# Swapping antibody residues against an Acidovorax DUF3658 protein

A lysine at the end of a helix stood out in the site, lying against both a phenylalanine and a methionine of the starting antibody Fv. It belonged to the target, a DUF3658 domain-containing protein from an unclassified Acidovorax. All structures and binding changes here were computed, not measured at the bench.

Target sequence: MSRTKTSDFQLHEDIRCVGGESDNQEPDGPLSAGQQARIEALSQRQVAAADDALMSAAAPHWQKVARLVAEVMTSNWPNKPSGIADVYYAQRVDLLVQKGILEAQGDLRRMRFSEVRLAISQKPT

Starting Fv: VH: QVQLVQSGAEVKKPGASVKVSCKASGYTYTSYFIHWVRQAPGQGLEWMGNIYMGGDVTNYAEKFKNRVTMTRDTSISTAYMELSRLRSDDTAVYYCARMNTYGYLDYWGQGTLVTVSS VL: DIVMTQSPLSLPVTPGEPASISCRSSQNLANRFGINYLEWYLQKPGQSPQLLIYKASNRFSGVPDRFSGSGSGTDFTLKISRVEAEDVGVYYCFQSFGRVSTFGQGTKVEIK

In silico complex, binder last:
């Protein structure tokens, strides 16, 4: 109990049911130091390709963020990086929402319990 | 290498419009936003708005939204900023800048001086 | 639109001495993942602006390590550990949270 209170401790607690980790009611796990290092090594071209893949897989109707992310992670597309965690793709979805390209509802830190769609274009009045 | 080249200086009368161009090269421009920022003589930077070069997304600062239109021509990799109903306090250098994939303005055009005088 | 407030607006410095610039935002700039969308730009005399710091504390490629950013939420600081002559110019904080962005007023750093 007390052994699981640190950041490492929290990882042990949150990871206890690997097959069902995304099924518990906690947020998706944070990126590990190793996962963060891989993200920081990505080129602009690789990140742009990931964003393009997310936008291409998105639809005008609502879909679960986890389904969108899984589709992007399991499909082939140019400049696809290897070894990139699903939580990173959720962070990219949040940036695309921030910029007005996508819309989201729910908490993007819980990608199985949040939804995303292509945004309606914004035009000057 | 990434490069943003803007159109030349303009002199306009009050009430007119101006359209400044920004031609992008050296990258896949349709994956990025172009931002427009102006700077009046002796003043600070003022964000005007942005446009996604890959689709129909524009965002405008409240101050300009009724007078500014940002457009693109993807066939020539060019963004445009048009400011209407010009007045003397619109005299400024107008910059375009590319927003990189991390959301930051990493490359800037050389600036376009627009002078509004009677 | 989010208001960004810098202080001081003018900062005369002696070469080799430290400099510190404050920036406050009218609302929290951190997203749900804890990422602070706060940047610092430098405009040297006669030049276009250039990026120094992103995500409040990350140095952009090629920026010397004498530049550091800190802060979160609504309060942010840029520090130059030892000012060099090439560091003169106007420093701007910039929020990129959401669809509409805003600059601070600028801080003019000059050699006294």
């Amino acid at each position: 109990m007390s052994r699981t209170k640190t950041s490492d401790f929290q990882l042990h607690e949150d990871i206890r049911c690997v097959g069902g980790e995304s099924d518990n009611q906690e947020p998706d796990g944070p990126l590990s130091a190793g996962q963060q290092a891989r993200i920081e090594a990505l080129s602009q071209r690789q990140v742009a390709a990931a964003d393009d893949a997310l936008m291409s897989a998105a639809a005008p109707h609502w879909q679960k963020v986890a389904r969108l992310v899984a589709e992007v992670m399991t499909s082939n597309w140019p400049n696809k990086p290897s070894g990139i965690a699903d939580v990173y793709y959720a962070q990219r979805v949040d940036l695309l929402v921030q910029k007005g390209i996508l819309e989201a509802q729910g908490d993007l830190r819980r990608m199985r319990f949040s939804e995303v769609r292509l945004a309606i274009s914004q035009k000057p009045t | 290498q990434v490069q943003l080249v803007q159109s030349g200086a303009e002199v306009k009368k009050p009430g007119a419009s101006v359209k400044v161009s920004c031609k992008a090269s050296g990258y896949t421009y349709t994956s990025y936003f172009i931002h427009w920022v102006r700077q009046a003589p002796g003043q600070g930077l003022e964000w005007m708005g942005n446009i996604y070069m890959g689709g129909d997304v524009t965002n405008y600062a409240e101050k300009f939204k009724n007078r500014v239109t940002m457009t693109r021509d993807t066939s020539i990799s060019t963004a445009y900023m048009e400011l209407s109903r010009l007045r003397s306090d619109d005299t400024a250098v107008y910059y375009c800048a590319r927003m990189n994939t991390y959301g930051y303005l990493d490359y800037w055009g050389q600036g376009t001086l627009v002078t509004v005088s009677s | 639109d989010i208001v960004m407030t810098q202080s001081p607006l003018s900062l005369p410095v002696t070469p080799g001495e430290p400099a510190s610039i404050s920036c406050r935002s009218s609302q929290n700039l951190a997203n749900r993942f804890g990422i602070n969308y706060l940047e610092w730009y430098l405009q040297k005399p006669g030049q276009s602006p250039q990026l120094l710091i992103y995500k409040a504390s990350n140095r952009f490629s090629g920026v010397p390590d004498r530049f550091s950013g800190s802060g979160s939420g609504t309060d942010f600081t840029l520090k130059i550990s030892r000012v060099e002559a090439e560091d003169v110019g106007v420093y701007y904080c910039f929020q990129s949270f959401g669809r509409v962005s805003t600059f601070g007023q600028g801080t003019k750093v000059e050699i006294k």

H: and L: mark the binder's heavy and light chains, and unprefixed residues are the target's. Numbering is sequential along each chain rather than following an antibody scheme. Each variant was built on and compared with the reference, the best design up to that point.

## 1. H:Y102S/L:F97L

The H:Y102S/L:F97L form was predicted to bind better than the starting design and became the reference. In CDR-H3, H:Tyr102 had hydrogen-bonded to the Leu42 backbone and rested against Gln44 and Val47, whereas serine only grazed Gln44. In CDR-L3, L:Phe97 and its replacement both just brushed Gln98. The contacts did not explain the gain, and this variant could not assign it to either swap.

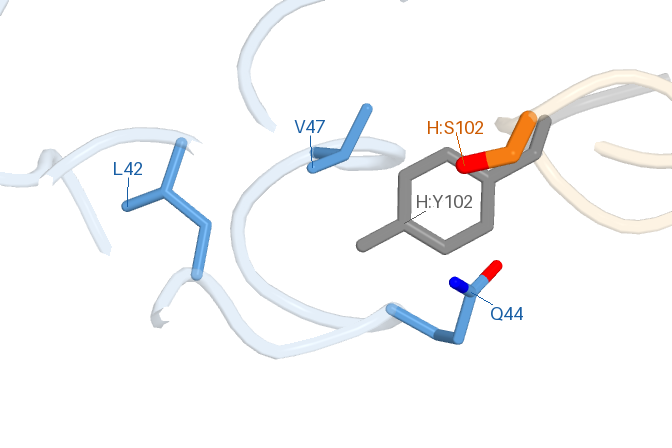
H:Y102S, with the old side chain in gray, the new one in orange, and target Leu42, Gln44 and Val47 in blue. Each close-up shows one of several predicted models, with close polar atoms joined by dashes; a bond that most other predictions lack is treated as absent in the text.

## 2. L:F33L

L:F33L left modelled binding about the same, so the reference stood. In CDR-L1, L:Phe33 had covered Ala90, Gln91, Asp94 and Arg109, while leucine reached only Gln91. The pose shifted, and the losses included the L:Asn31 hydrogen bond to Asp94. New contacts with Gln98 from L:Tyr37 and the L:Leu97 backbone may have compensated.

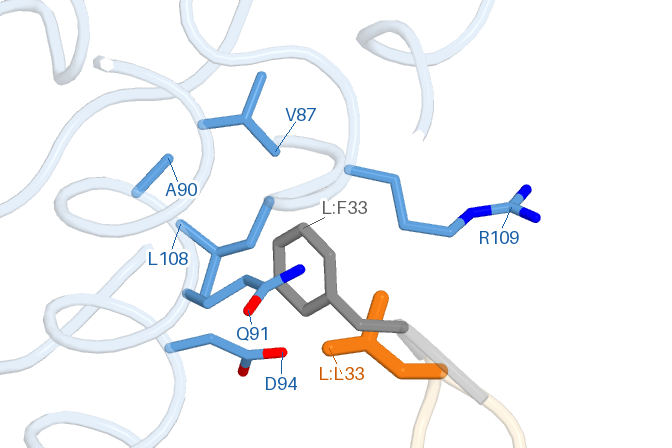
L:F33L with target Ala90, Gln91, Asp94, Leu108 and Arg109.

## 3. H:M99R

With H:M99R, predicted affinity fell far below that of the reference, and the swap was dropped. H:Met99 in CDR-H3 had offered Lys99 an uncharged surface to lie against. Arginine put a positive charge beside that lysine, making repulsion the likely cause. The binder also moved, breaking the salt bridge from L:Arg32 to Asp107.

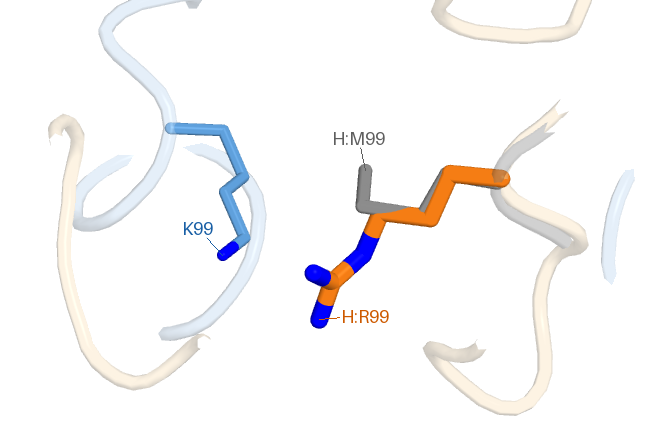
H:M99R beside target Lys99.

## 4. H:Y52F/H:N100K

The H:Y52F/H:N100K pair reduced computed affinity and was not kept. H:Tyr52 in CDR-H2 had contacted Met55 and Ile101, but phenylalanine retained only Ile101. In CDR-H3, H:Asn100 had leaned on Gln44, whereas lysine met Ala48 and formed a salt bridge with Asp52.

In the altered pose, H:Thr101 gained a hydrogen bond to Asp51 but lost those to Gln44, and H:Met99 left Lys99. The new salt bridge apparently could not offset this rearrangement, though neither swap could be blamed alone.

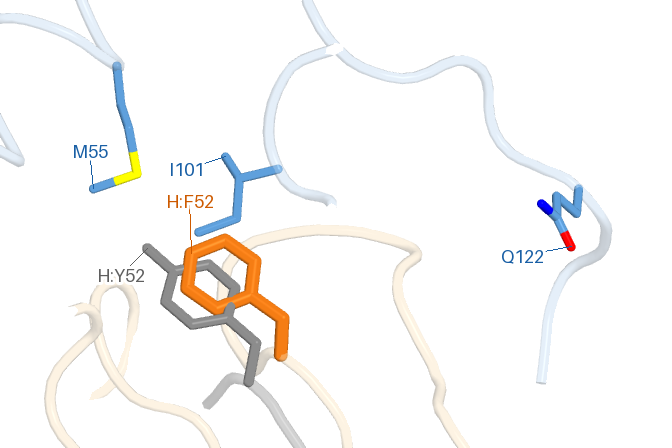
H:Y52F with target Met55, Ile101 and Gln122.

## 5. H:T101N

The consequence of H:T101N was weaker predicted binding, so threonine stayed. H:Thr101 had hydrogen-bonded to Gln44 through both side chain and backbone while nestling against Val47 and Ala48. Asparagine kept Ala48 and the backbone bond to Arg92, but gave up Gln44 and Val47 for a bond to Asp51 as the pose changed. Threonine's combination of hydroxyl and methyl groups probably suited this partly polar, partly hydrophobic patch better.

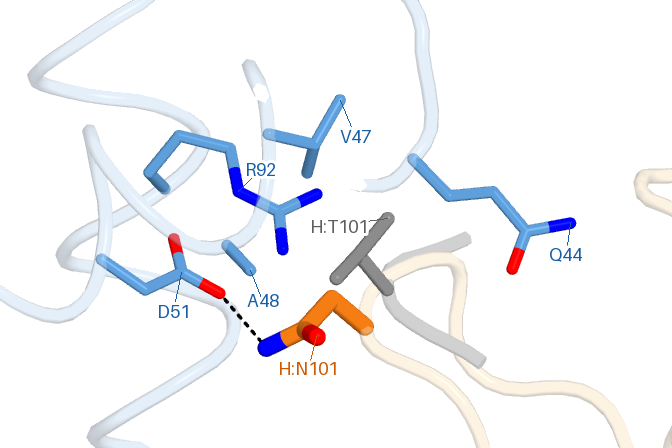
H:T101N among target Gln44, Val47, Ala48, Asp51 and Arg92.

## 6. L:R32K/L:G98F

The L:R32K/L:G98F variant was expected to bind less readily than the reference and was set aside. In CDR-L1, lysine preserved arginine's salt bridge to Asp94 and its contacts with Leu108 and Arg109, but not the bridge to Asp107. In CDR-L3, the backbone hydrogen bond from L:Gly98 to Lys99 disappeared, and phenylalanine only skimmed Gln98 and Lys99. Glycine may have allowed a close backbone approach, but the two effects were not separated.

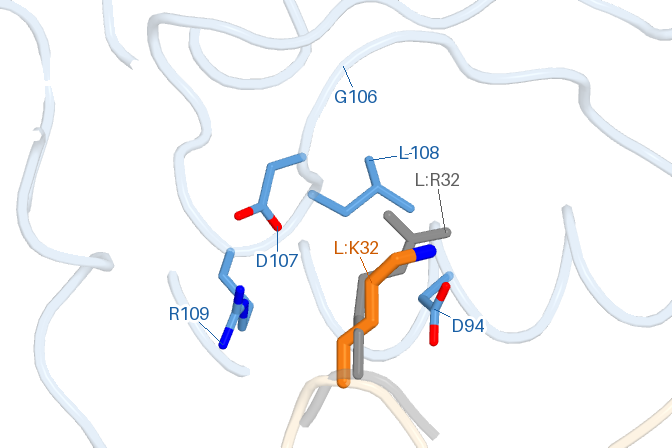
L:R32K with target Asp94, Asp107, Leu108 and Arg109.

## 7. H:Y52G

Against the target, the H:Y52G form was predicted to perform far worse than the reference, which was retained. Glycine made no lasting contact where tyrosine had spanned Met55 and Ile101, and the binder shifted. This single swap suggested that covering those hydrophobic side chains with a broad ring helped seat the heavy chain.

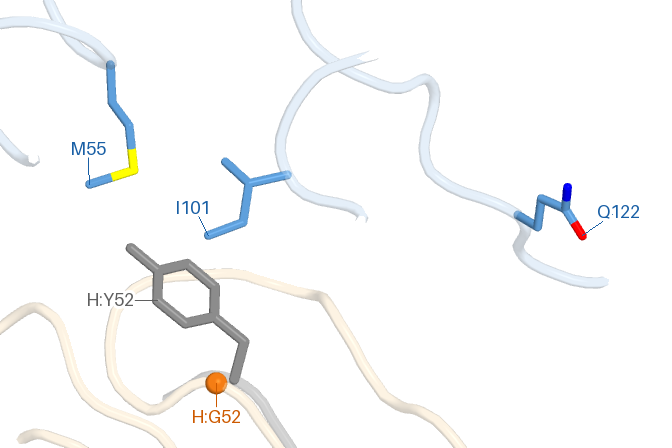
H:Y52G with target Met55, Ile101 and Gln122.

## 8. H:I34M

H:I34M made essentially no difference to computed binding and was not carried forward. Neither isoleucine nor methionine at this CDR-H1 position held a contact with the target, consistent with a tolerated hydrophobic exchange outside the interface.

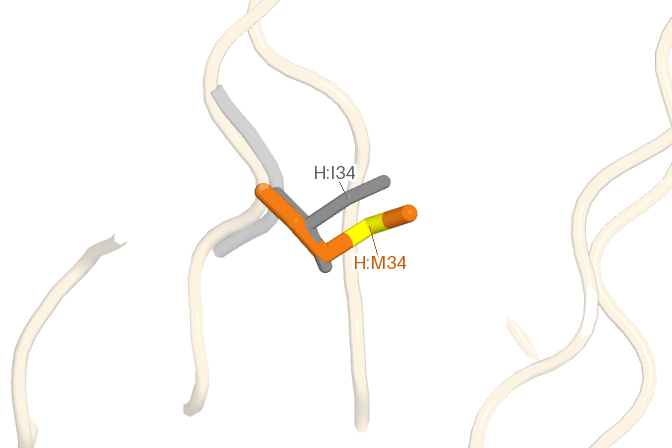
H:I34M, with no target residue near enough to be drawn.

## 9. H:Y52V/L:G98V

For H:Y52V/L:G98V, modelled affinity dropped sharply, and the reference held. H:Val52 hardly reached Ile101 and lost Met55, while L:Val98 lacked glycine's backbone bond to Lys99. The pose moved, bringing H:Tyr29 onto Ala48 but loosening the hold of CDR-H3 on Gln44 and parting L:Arg32 from Asp107. Valine was plausibly too short at the first position and too bulky at the second, though their shares of the loss were unknown.

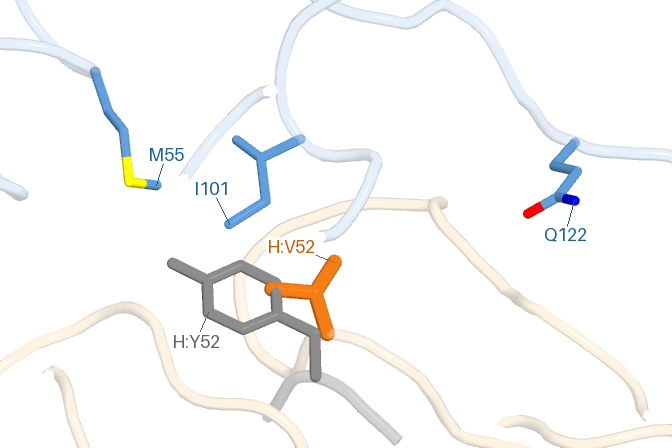
H:Y52V with target Met55, Ile101 and Gln122.

## 10. L:R32S

The L:R32S swap enhanced predicted affinity and joined H:Y102S/L:F97L in the reference. Arginine had formed salt bridges with Asp94 and Asp107 and lain against Leu108 and Arg109. Serine made only glancing contact with Asp94, Leu108 and Arg109, while L:Tyr37 settled onto Gln98.

The contacts did not readily explain why losing two salt bridges helped. Perhaps the cost of immobilizing and desolvating arginine beside the positive Arg109 had outweighed them.

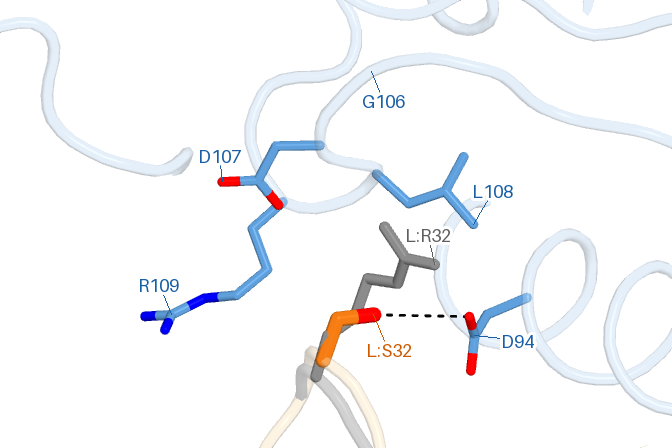
L:R32S with target Asp94, Asp107, Leu108 and Arg109.

## 11. H:T101Y/H:S102Y

H:T101Y/H:S102Y resulted in greatly weakened binding in the model and was discarded. H:Tyr101 lay against Gln44, Val47 and Ala48 and kept the backbone bond to Arg92, but lost both of threonine's hydrogen bonds to Gln44. Where H:Ser102 had made no stable contact, the restored tyrosine bonded to the Leu42 backbone and touched Gln44. H:Tyr32 gained a bond to Gln44 as H:Asn100 lost contact with it. Two adjacent rings may have crowded this part of the site.

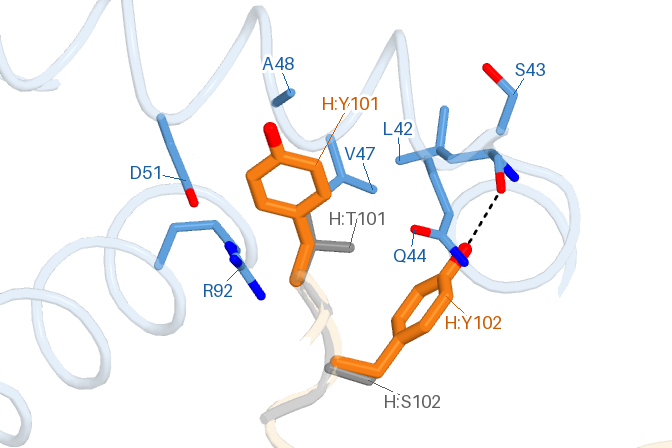
H:T101Y/H:S102Y with target Leu42, Gln44, Val47, Ala48 and Arg92.

## 12. H:T101Y

With H:T101Y alone, the Fv was predicted to bind less readily than the reference, so threonine again stayed. Tyrosine retained the backbone bonds to Gln44 and Arg92 and contacted Val47, Ala48 and Asp51, but lacked the side-chain bond to Gln44. Although L:Gly98 gained a backbone bond to Gln98, CDR-H2 lost contacts with Met55, Ile101 and the Lys99 backbone.

The larger ring thus seemed to disturb a neighboring loop. The steeper loss in variant 11 suggested that H:Tyr102 had added harm of its own.

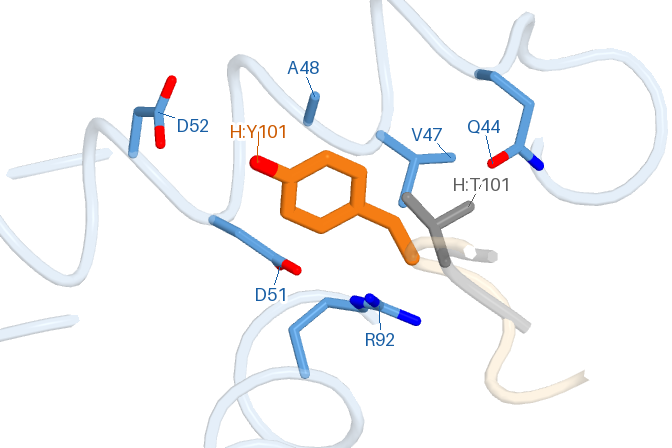
H:T101Y with target Gln44, Val47, Ala48, Asp51 and Arg92.

## 13. H:Y32P

The H:Y32P form performed on a par with the reference in the prediction and was not adopted. H:Tyr32 in CDR-H1 had only brushed Gln44, and proline made no persistent contact, so there was probably little to lose.

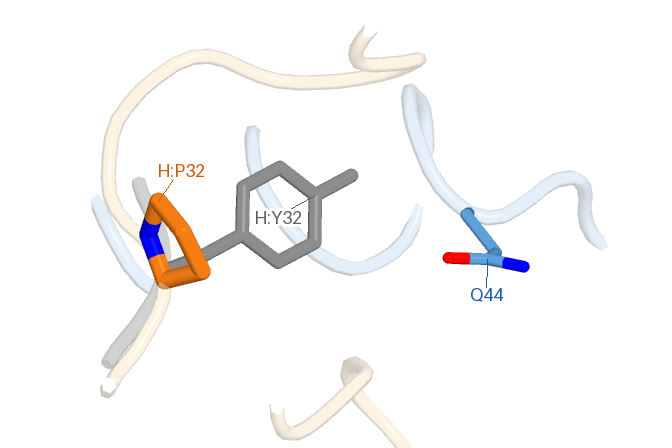
H:Y32P with target Gln44.

## 14. L:N31S/L:I35D

L:N31S/L:I35D helped predicted binding, and both CDR-L1 swaps were kept. L:Asn31 had hydrogen-bonded to Asp94, whereas serine only grazed Asp94 and Gln98. Neither L:Ile35 nor L:Asp35 engaged the target steadily, and L:Tyr37 lost its contact with Gln98. These contacts did not account for the improvement, and neither swap was tested alone.

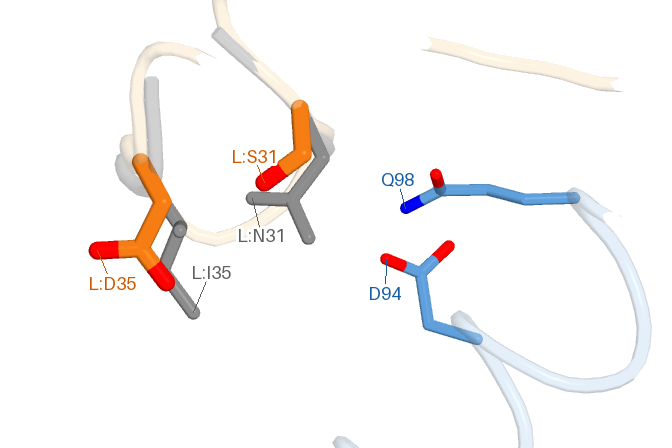
L:N31S/L:I35D with target Asp94 and Gln98.

## The resulting design and the target's preferences

Variant 14 was the overall best, with far better predicted binding than the start. It carried H:Y102S and L:N31S/L:R32S/L:I35D/L:F97L.

Final Fv: VH: QVQLVQSGAEVKKPGASVKVSCKASGYTYTSYFIHWVRQAPGQGLEWMGNIYMGGDVTNYAEKFKNRVTMTRDTSISTAYMELSRLRSDDTAVYYCARMNTSGYLDYWGQGTLVTVSS VL: DIVMTQSPLSLPVTPGEPASISCRSSQNLASSFGDNYLEWYLQKPGQSPQLLIYKASNRFSGVPDRFSGSGSGTDFTLKISRVEAEDVGVYYCFQSLGRVSTFGQGTKVEIK

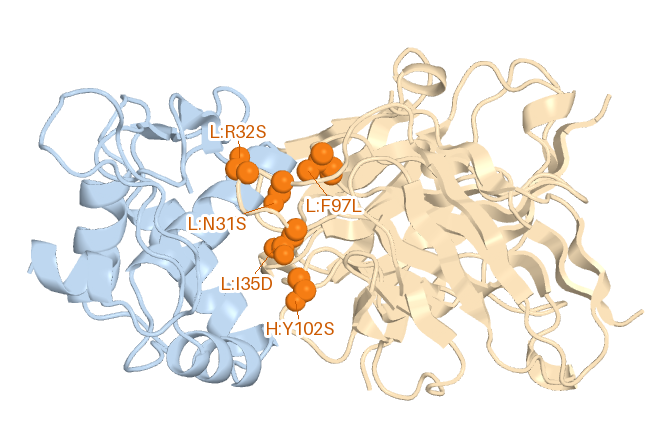
The whole final complex, with the target in pale blue, the binder in pale orange and the changed side chains as orange spheres.

The predictions favored preserving three heavy-chain residues: aromatic H:Tyr52 over Met55 and Ile101, uncharged H:Met99 against Lys99, and small, hydroxyl-bearing H:Thr101 at Gln44, Val47 and Ala48. H:Phe33, H:Val57, H:Asn59 and H:Asn100 supported them. In the light chain, the backbones of L:Ser96, L:Gly98 and L:Arg99 bonded to the Gln98–Lys99 stretch, while L:Phe33 supplied a hydrophobic contact near Gln91 for which leucine served about as well.

The predictions also favored serine over L:Arg32 and, on evidence from paired swaps, over H:Tyr102 and L:Asn31, despite the lost contacts. They argued against a positive charge replacing H:Met99, removal of the H:Tyr52 ring, and asparagine or tyrosine in place of H:Thr101. Less certainly, since it was never changed alone, they favored leaving L:Gly98 free of bulk.